The target was a cytoplasmic protein from Micromonospora: MATFDEWLTAYDVVYRALPATSDLACPNCGHRTLRIVFTARPAAAEGYVSFWCDTCLEGIYVSRAPVPPGVTARSTDEPSEERNRGIPDYRLVT

The starting binder was an antibody Fv: VH: QVQLVQSGAEVKKPGSSVKVSCKASGGTSSSLLIHWVRQAPGQGLEWIGRIFDLADSINYNQKFKGRATITADKSTSTAYMELSSLRSEDTAVYYCARLVYIETGFTYYWGQGTLVTVSS VL: QIQLTQSPSSLSASVGDRVTITCSASSSVNVVYWYQQKPGKAPKAWIYYTSRLQSGVPSRFSGSGSGTDYTLTISSLQPEDFATYYCQQSNRDSSTFGGGTKVEIK

The site centred on a helix near the target's N-terminus, with hydrophobic Phe4, Leu8 and Tyr11 beside acidic Asp5, Glu6 and Asp12. Around it lay the target's first few residues, its loop at Pro27 and its C-terminal Thr94.

We'll call the binder's heavy and light chains HC and LC, each numbered sequentially. Every structure here was predicted, and every outcome came from a computed assessment of its interface, with nothing measured.

## Mutant 1

We begin with HC Ser31Tyr, in CDR-H1. The starting design had no reliable placement on the target, so the serine's partners were unknown. The mutant ranked lower than the start. Its placement was also uncertain, leaving no contacts to explain why the larger ring fared worse.

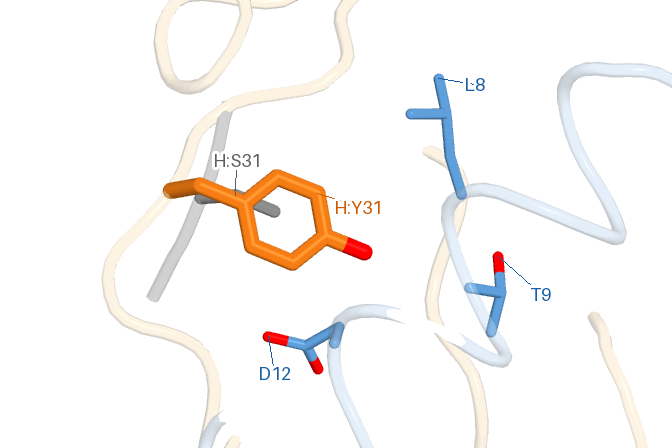
HC Ser31Tyr is shown near target Leu8, Thr9 and Asp12, with the old side chain gray, the new one orange and target residues blue. These views use one predicted model apiece and draw its polar contacts as dashes; the text counts only contacts that most of the models share.

## Mutant 2

HC Leu33Glu put a charge into CDR-H1, replacing a leucine whose contacts were unresolved. It ranked below the start and had no dependable pose. Repulsion from the acidic helix was a possible cause, though only a guess.

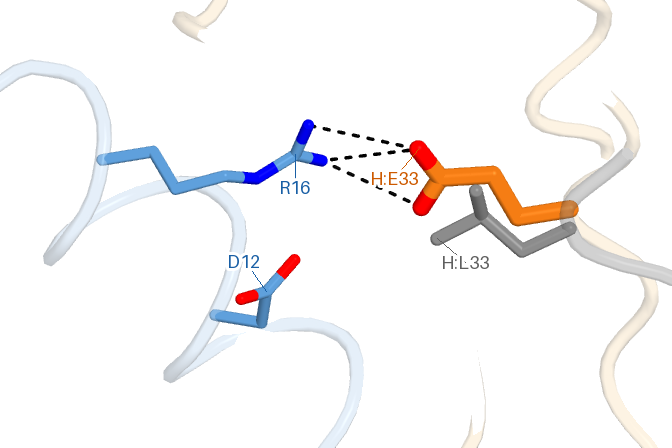
HC Leu33Glu appears with target Asp12 and Arg16.

## Mutant 3

In CDR-H3, HC Tyr101Arg exchanged an aromatic ring, its partners unknown, for a long, positive side chain. The ranking fell relative to the start. With the binder still not confidently placed, the structure offered no reason.

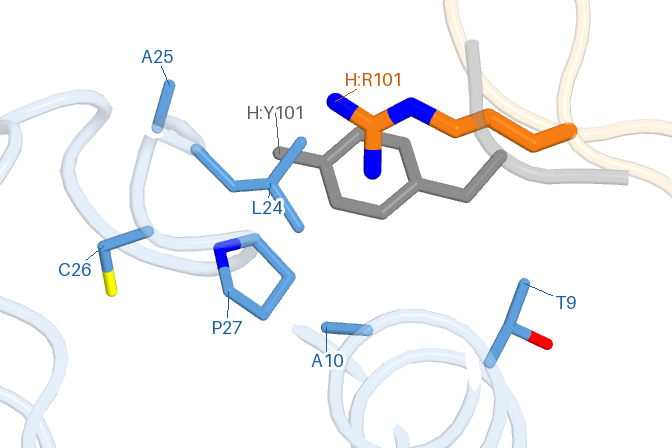
HC Tyr101Arg is drawn with target Thr9, Leu24 and Pro27.

## Mutant 4

HC Arg50His changed a CDR-H2 arginine that had no assignable contacts in the starting design. This mutant ranked lower. Its pose was uncertain, but histidine is shorter and mostly neutral, so it may have suited an acidic site less well.

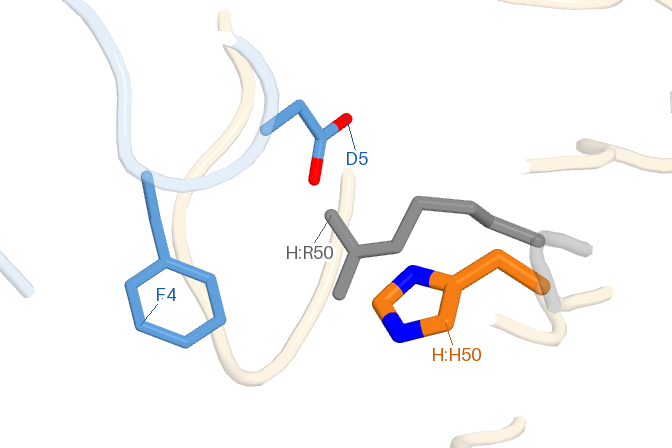
HC Arg50His is shown beside target Phe4 and Asp5.

## Mutant 5

HC Leu54Phe/Tyr101Gly added a ring in CDR-H2 and removed one in CDR-H3, at positions with no established partners. The pair ranked below the start. No trustworthy pose emerged, and neither mutation could be blamed separately.

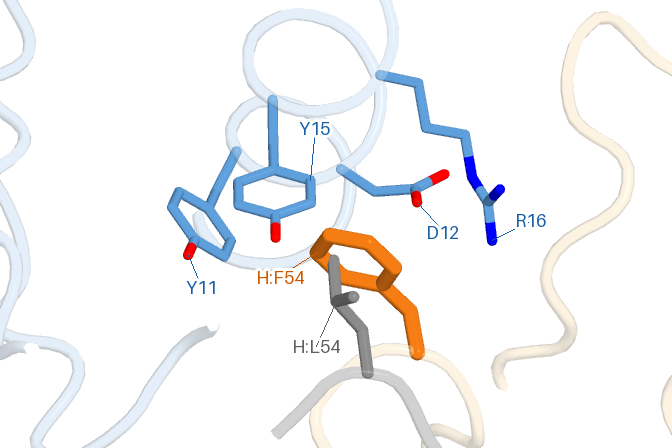
HC Leu54Phe appears with target Tyr11, Asp12, Tyr15 and Arg16.

## Mutant 6

HC Phe106Gly removed a CDR-H3 side chain whose contacts were likewise undetermined. The result was a lower ranking, so the start remained the best design so far. Glycine may have cost packing or loosened the loop, but the pose was too uncertain to say.

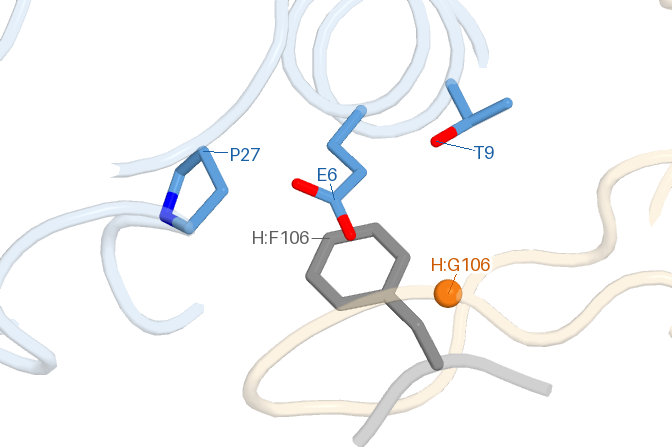
HC Phe106Gly is drawn near target Glu6, Thr9 and Pro27.

## Mutant 7

HC Tyr101Leu replaced the unplaced CDR-H3 tyrosine with a smaller, aliphatic side chain. It ranked higher and became the best design so far. The binder now had a credible pose, with the leucine grazing target Thr9, Val13 and Leu24. Such light contact suggested that a modest nonpolar residue helped mainly by fitting more easily than tyrosine or arginine.

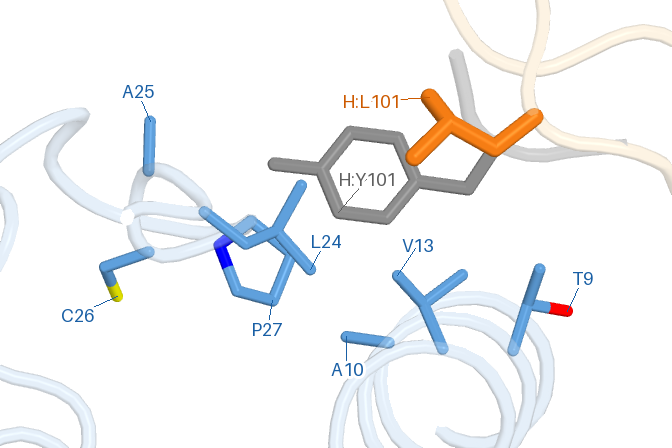
HC Tyr101Leu is shown among target Thr9, Val13, Leu24 and Pro27.

## Mutant 8

Next came HC Phe52Ser/LC Arg92Met. The CDR-H2 phenylalanine had rested against target Leu8, Tyr11 and Asp12, and the CDR-L3 arginine against target Phe4 and Thr94. The mutant ranked far lower than mutant 7, and its placement became unreliable. Losing the ring's packing was a plausible cause, although the two mutations were not separated.

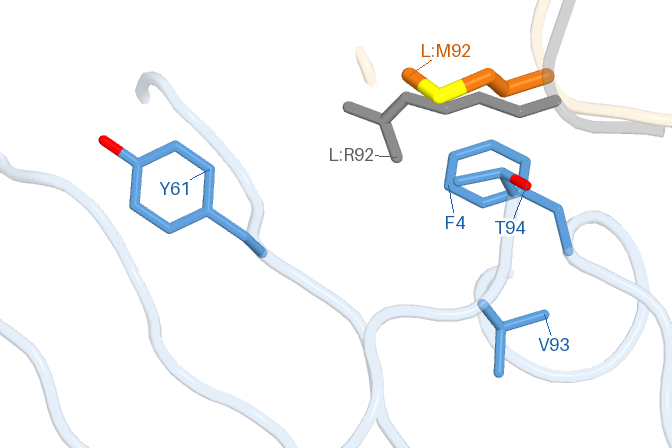
LC Arg92Met appears with target Phe4, Tyr61, Val93 and Thr94.

## Mutant 9

HC Glu103Pro altered a CDR-H3 residue that made no lasting contact with the target. It ranked far lower, and the binder could no longer be placed with confidence. Direct contacts did not explain this. Proline restricts the backbone, so it may have distorted a loop whose other residues met the target.

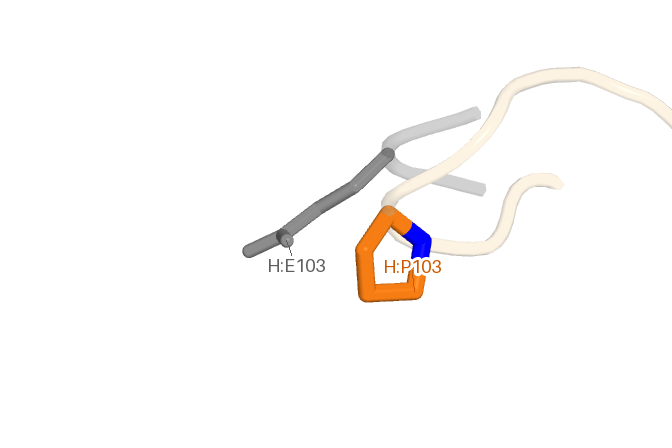
HC Glu103Pro is laid onto the earlier design's pose, with no target residue close enough to draw.

## Mutant 10

HC Ser57Leu replaced a CDR-H2 serine that had no consistent target partner. This one ranked far higher than mutant 7 and was carried forward. The leucine lay against target Phe4 and Leu8, probably burying a hydrophobic patch that the small, polar serine had left uncovered.

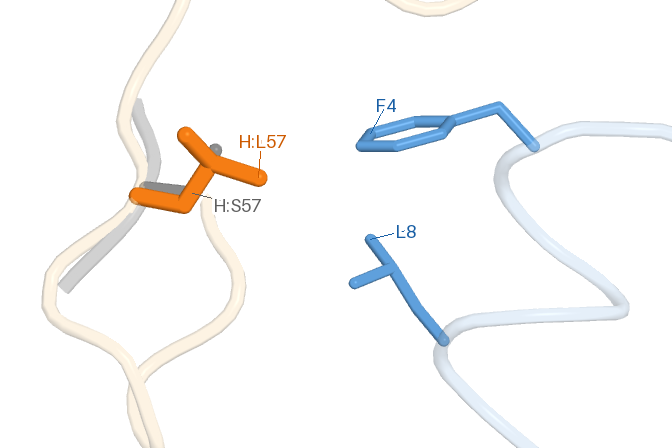
HC Ser57Leu is shown with target Phe4 and Leu8.

## Mutant 11

LC Arg92Glu reversed the charge of the CDR-L3 residue lying against target Phe4 and Thr94. It ranked lower than mutant 10. Glutamate kept both partners, which pointed to charge as the difference: an acid may have been less welcome near the target's C-terminal carboxylate.

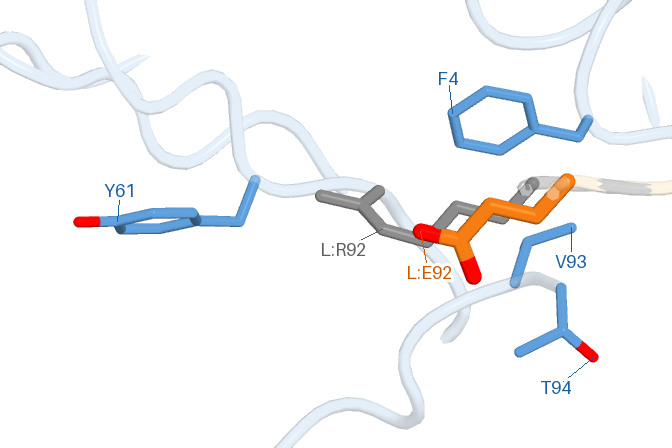
LC Arg92Glu is drawn beside target Phe4, Tyr61, Val93 and Thr94.

## Mutant 12

LC Asn91Asp/Arg92Tyr changed two neighbours in CDR-L3. The asparagine had only brushed target Phe4 and Thr94, while the arginine packed against them. Together the mutations ranked far lower. The new residues made similar contacts, but LC Ser90 lost its hydrogen bond to target Asp5. Adding an acid while removing a base may have disfavoured approach to that aspartate, though each mutation's share was unknown.

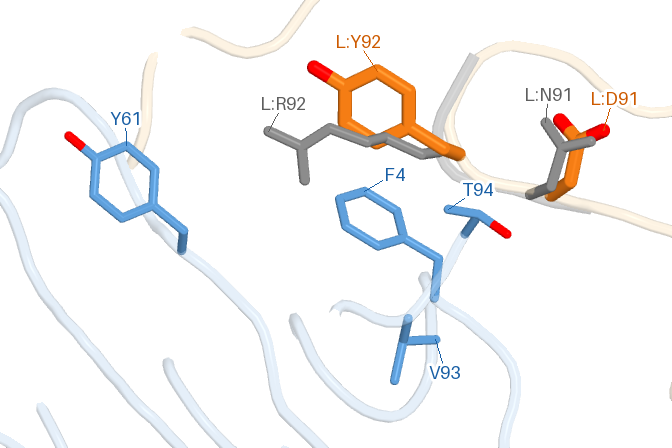
LC Asn91Asp/Arg92Tyr appears with target Phe4, Tyr61, Val93 and Thr94.

## Mutant 13

HC Phe52Trp enlarged the CDR-H2 ring that sat on target Leu8, Tyr11 and Asp12. The mutant ranked below the best design so far. Tryptophan kept target Leu8 and Tyr11 and reached Val62, but left Asp12, and HC Leu57 lost its packing against target Leu8. The bigger ring probably disturbed an arrangement that phenylalanine fitted well.

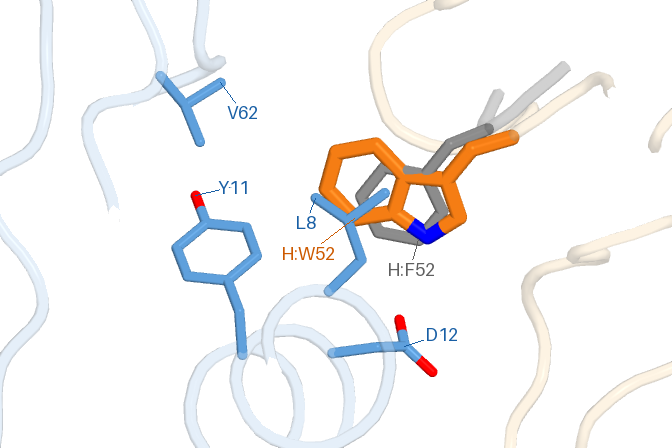
HC Phe52Trp is shown among target Leu8, Tyr11, Asp12 and Val62.

## Mutant 14

HC Leu101Pro/LC Val31Ser changed CDR-H3 and CDR-L1 together. The leucine had skimmed target Thr9, Val13 and Leu24, and the valine target Met1 and Thr3. The pair ranked higher than mutant 10, and both mutations were kept.

Proline packed against target Thr9, while serine retained the valine's faint contacts. Nearby, LC Asn30 gained a backbone-to-backbone hydrogen bond with target Met1 and a hydrogen bond to the backbone of target Thr94. LC Tyr49 settled against target Met1, giving up its packing on target Glu6 and its bond to the backbone of target Pro27. The light chain seemed better seated at the target's termini, but this comparison alone could not credit either mutation.

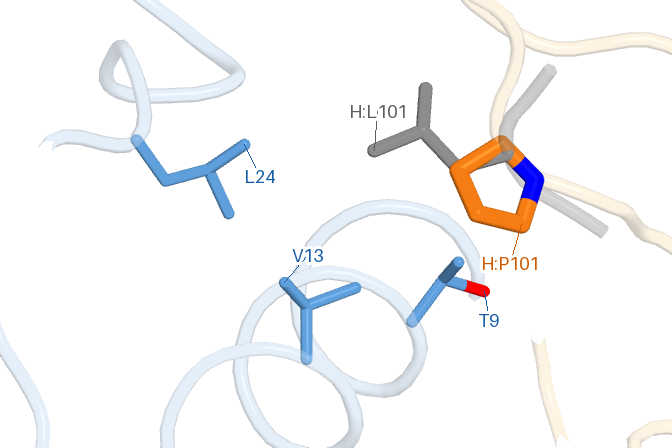
HC Leu101Pro is drawn with target Thr9, Val13 and Leu24.

## Mutant 15

HC Arg50Asn replaced the CDR-H2 arginine that formed a salt bridge with target Asp5. It ranked far below mutant 14. Asparagine found no stable partner, HC Phe52 lost its packing against target Asp12, and LC Asn30 lost its bond to target Thr94. As with histidine earlier, the replacement probably lacked the reach and charge this position needed.

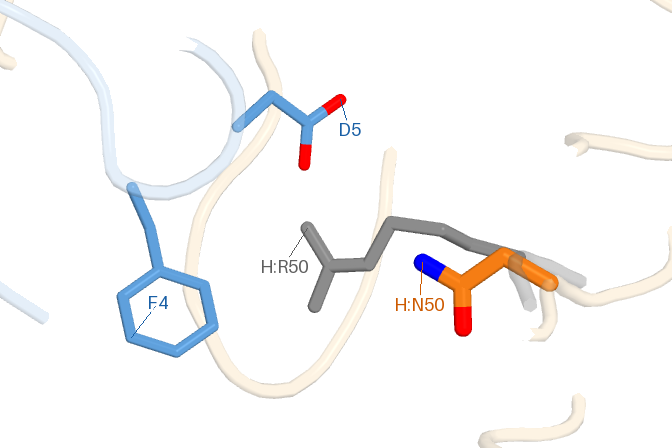
HC Arg50Asn appears beside target Phe4 and Asp5.

## Mutant 16

HC Ser29Ala removed the hydroxyl from a CDR-H1 serine that hydrogen-bonded to target Asp12. The ranking was essentially unchanged, and mutant 14 stayed the best design so far. Alanine just brushed target Arg16, while the HC Ser31 backbone gained a hydrogen bond to target Asp12 and HC Arg50 packed against target Phe4. Those contacts may have offset the loss.

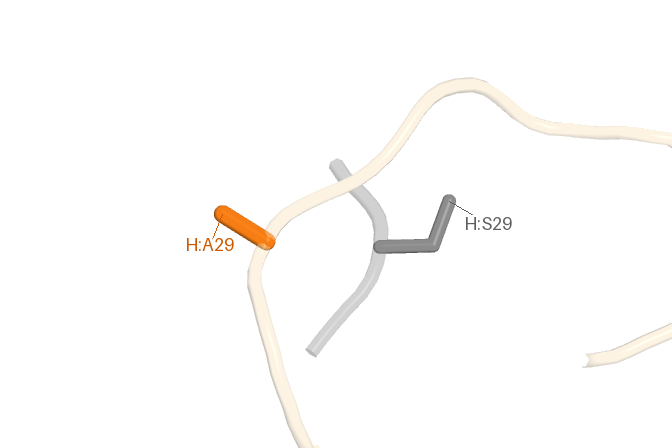
HC Ser29Ala is shown with the old binder laid onto the new pose and no target residue near enough to draw.

## Mutant 17

HC Thr28Glu introduced an acid at a CDR-H1 position with no persistent target contact. It ranked about level with mutant 14 and was not kept. Glutamate found no regular partner either, and presumably stayed in solvent.

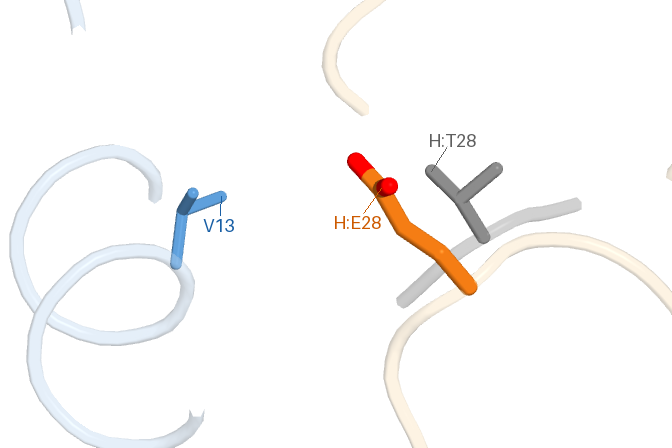
HC Thr28Glu is drawn with target Val13.

## Mutant 18

LC Ser31Val restored the original CDR-L1 residue while keeping HC Pro101. The serine had lightly touched target Met1 and Thr3. This mutant ranked far lower than mutant 14.

Valine grazed the same residues, but LC Asn30 lost its hydrogen bonds to target Met1 and Thr94, and LC Tyr49 replaced LC Tyr33 in packing against target Glu6. This isolated the serine as important alongside HC Pro101, probably because a small, polar side chain let its neighbour reach the target's backbone. Any separate benefit of the proline remained unproven.

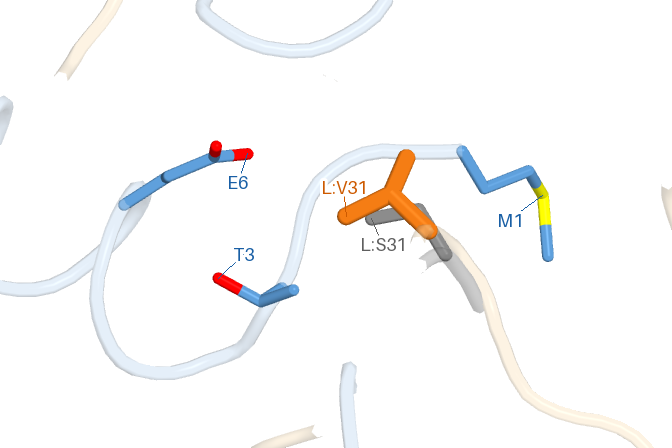
LC Ser31Val appears with target Met1, Thr3 and Glu6.

## The design and its interface

The best design overall was mutant 14, which carried HC Ser57Leu/Tyr101Pro and LC Val31Ser relative to the start: VH: QVQLVQSGAEVKKPGSSVKVSCKASGGTSSSLLIHWVRQAPGQGLEWIGRIFDLADLINYNQKFKGRATITADKSTSTAYMELSSLRSEDTAVYYCARLVPIETGFTYYWGQGTLVTVSS VL: QIQLTQSPSSLSASVGDRVTITCSASSSVNSVYWYQQKPGKAPKAWIYYTSRLQSGVPSRFSGSGSGTDYTLTISSLQPEDFATYYCQQSNRDSSTFGGGTKVEIK

It ranked far higher than the start, and its interface was confidently predicted.

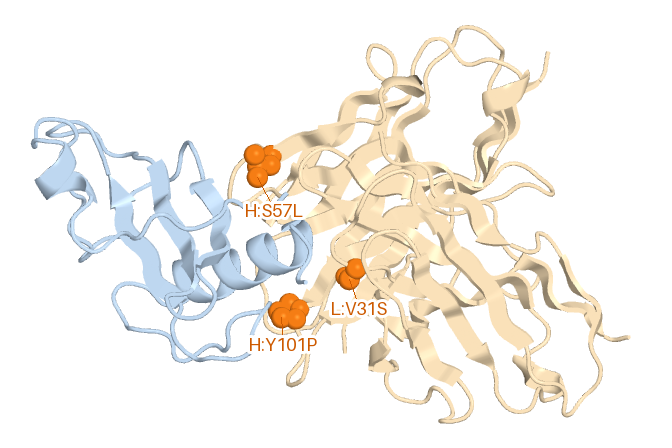
The whole complex is shown with the target pale blue, the binder pale orange and the side chains that differ from the start as orange spheres.

So what did this target want from a binder? The predictions favored positive or hydrogen-bonding partners for its acids. Target Asp5 took a salt bridge from HC Arg50 and hydrogen bonds from HC His35, HC Tyr108 and LC Ser90. Target Glu6 bonded to LC Tyr33, and target Asp12 to HC Ser31 and the replaceable HC Ser29.

Along the helix, they favored well-fitted hydrophobic side chains: leucine at HC 57 over target Phe4 and Leu8, phenylalanine at HC 52 against target Leu8 and Tyr11, and a compact nonpolar residue at HC 101 near target Thr9. HC Leu33, Leu54, Leu99 and Phe106 added further packing. At the target's termini, they favored arginine at LC 92 and serine at LC 31, beside the backbone bonds made by LC Asn30.

The changes to avoid, by these predictions, were trading HC Arg50 for a shorter, neutral residue, enlarging HC Phe52, making CDR-L3 or HC 33 more acidic, putting valine at LC 31, and placing arginine at HC 101, proline at HC 103 or glycine at HC 106.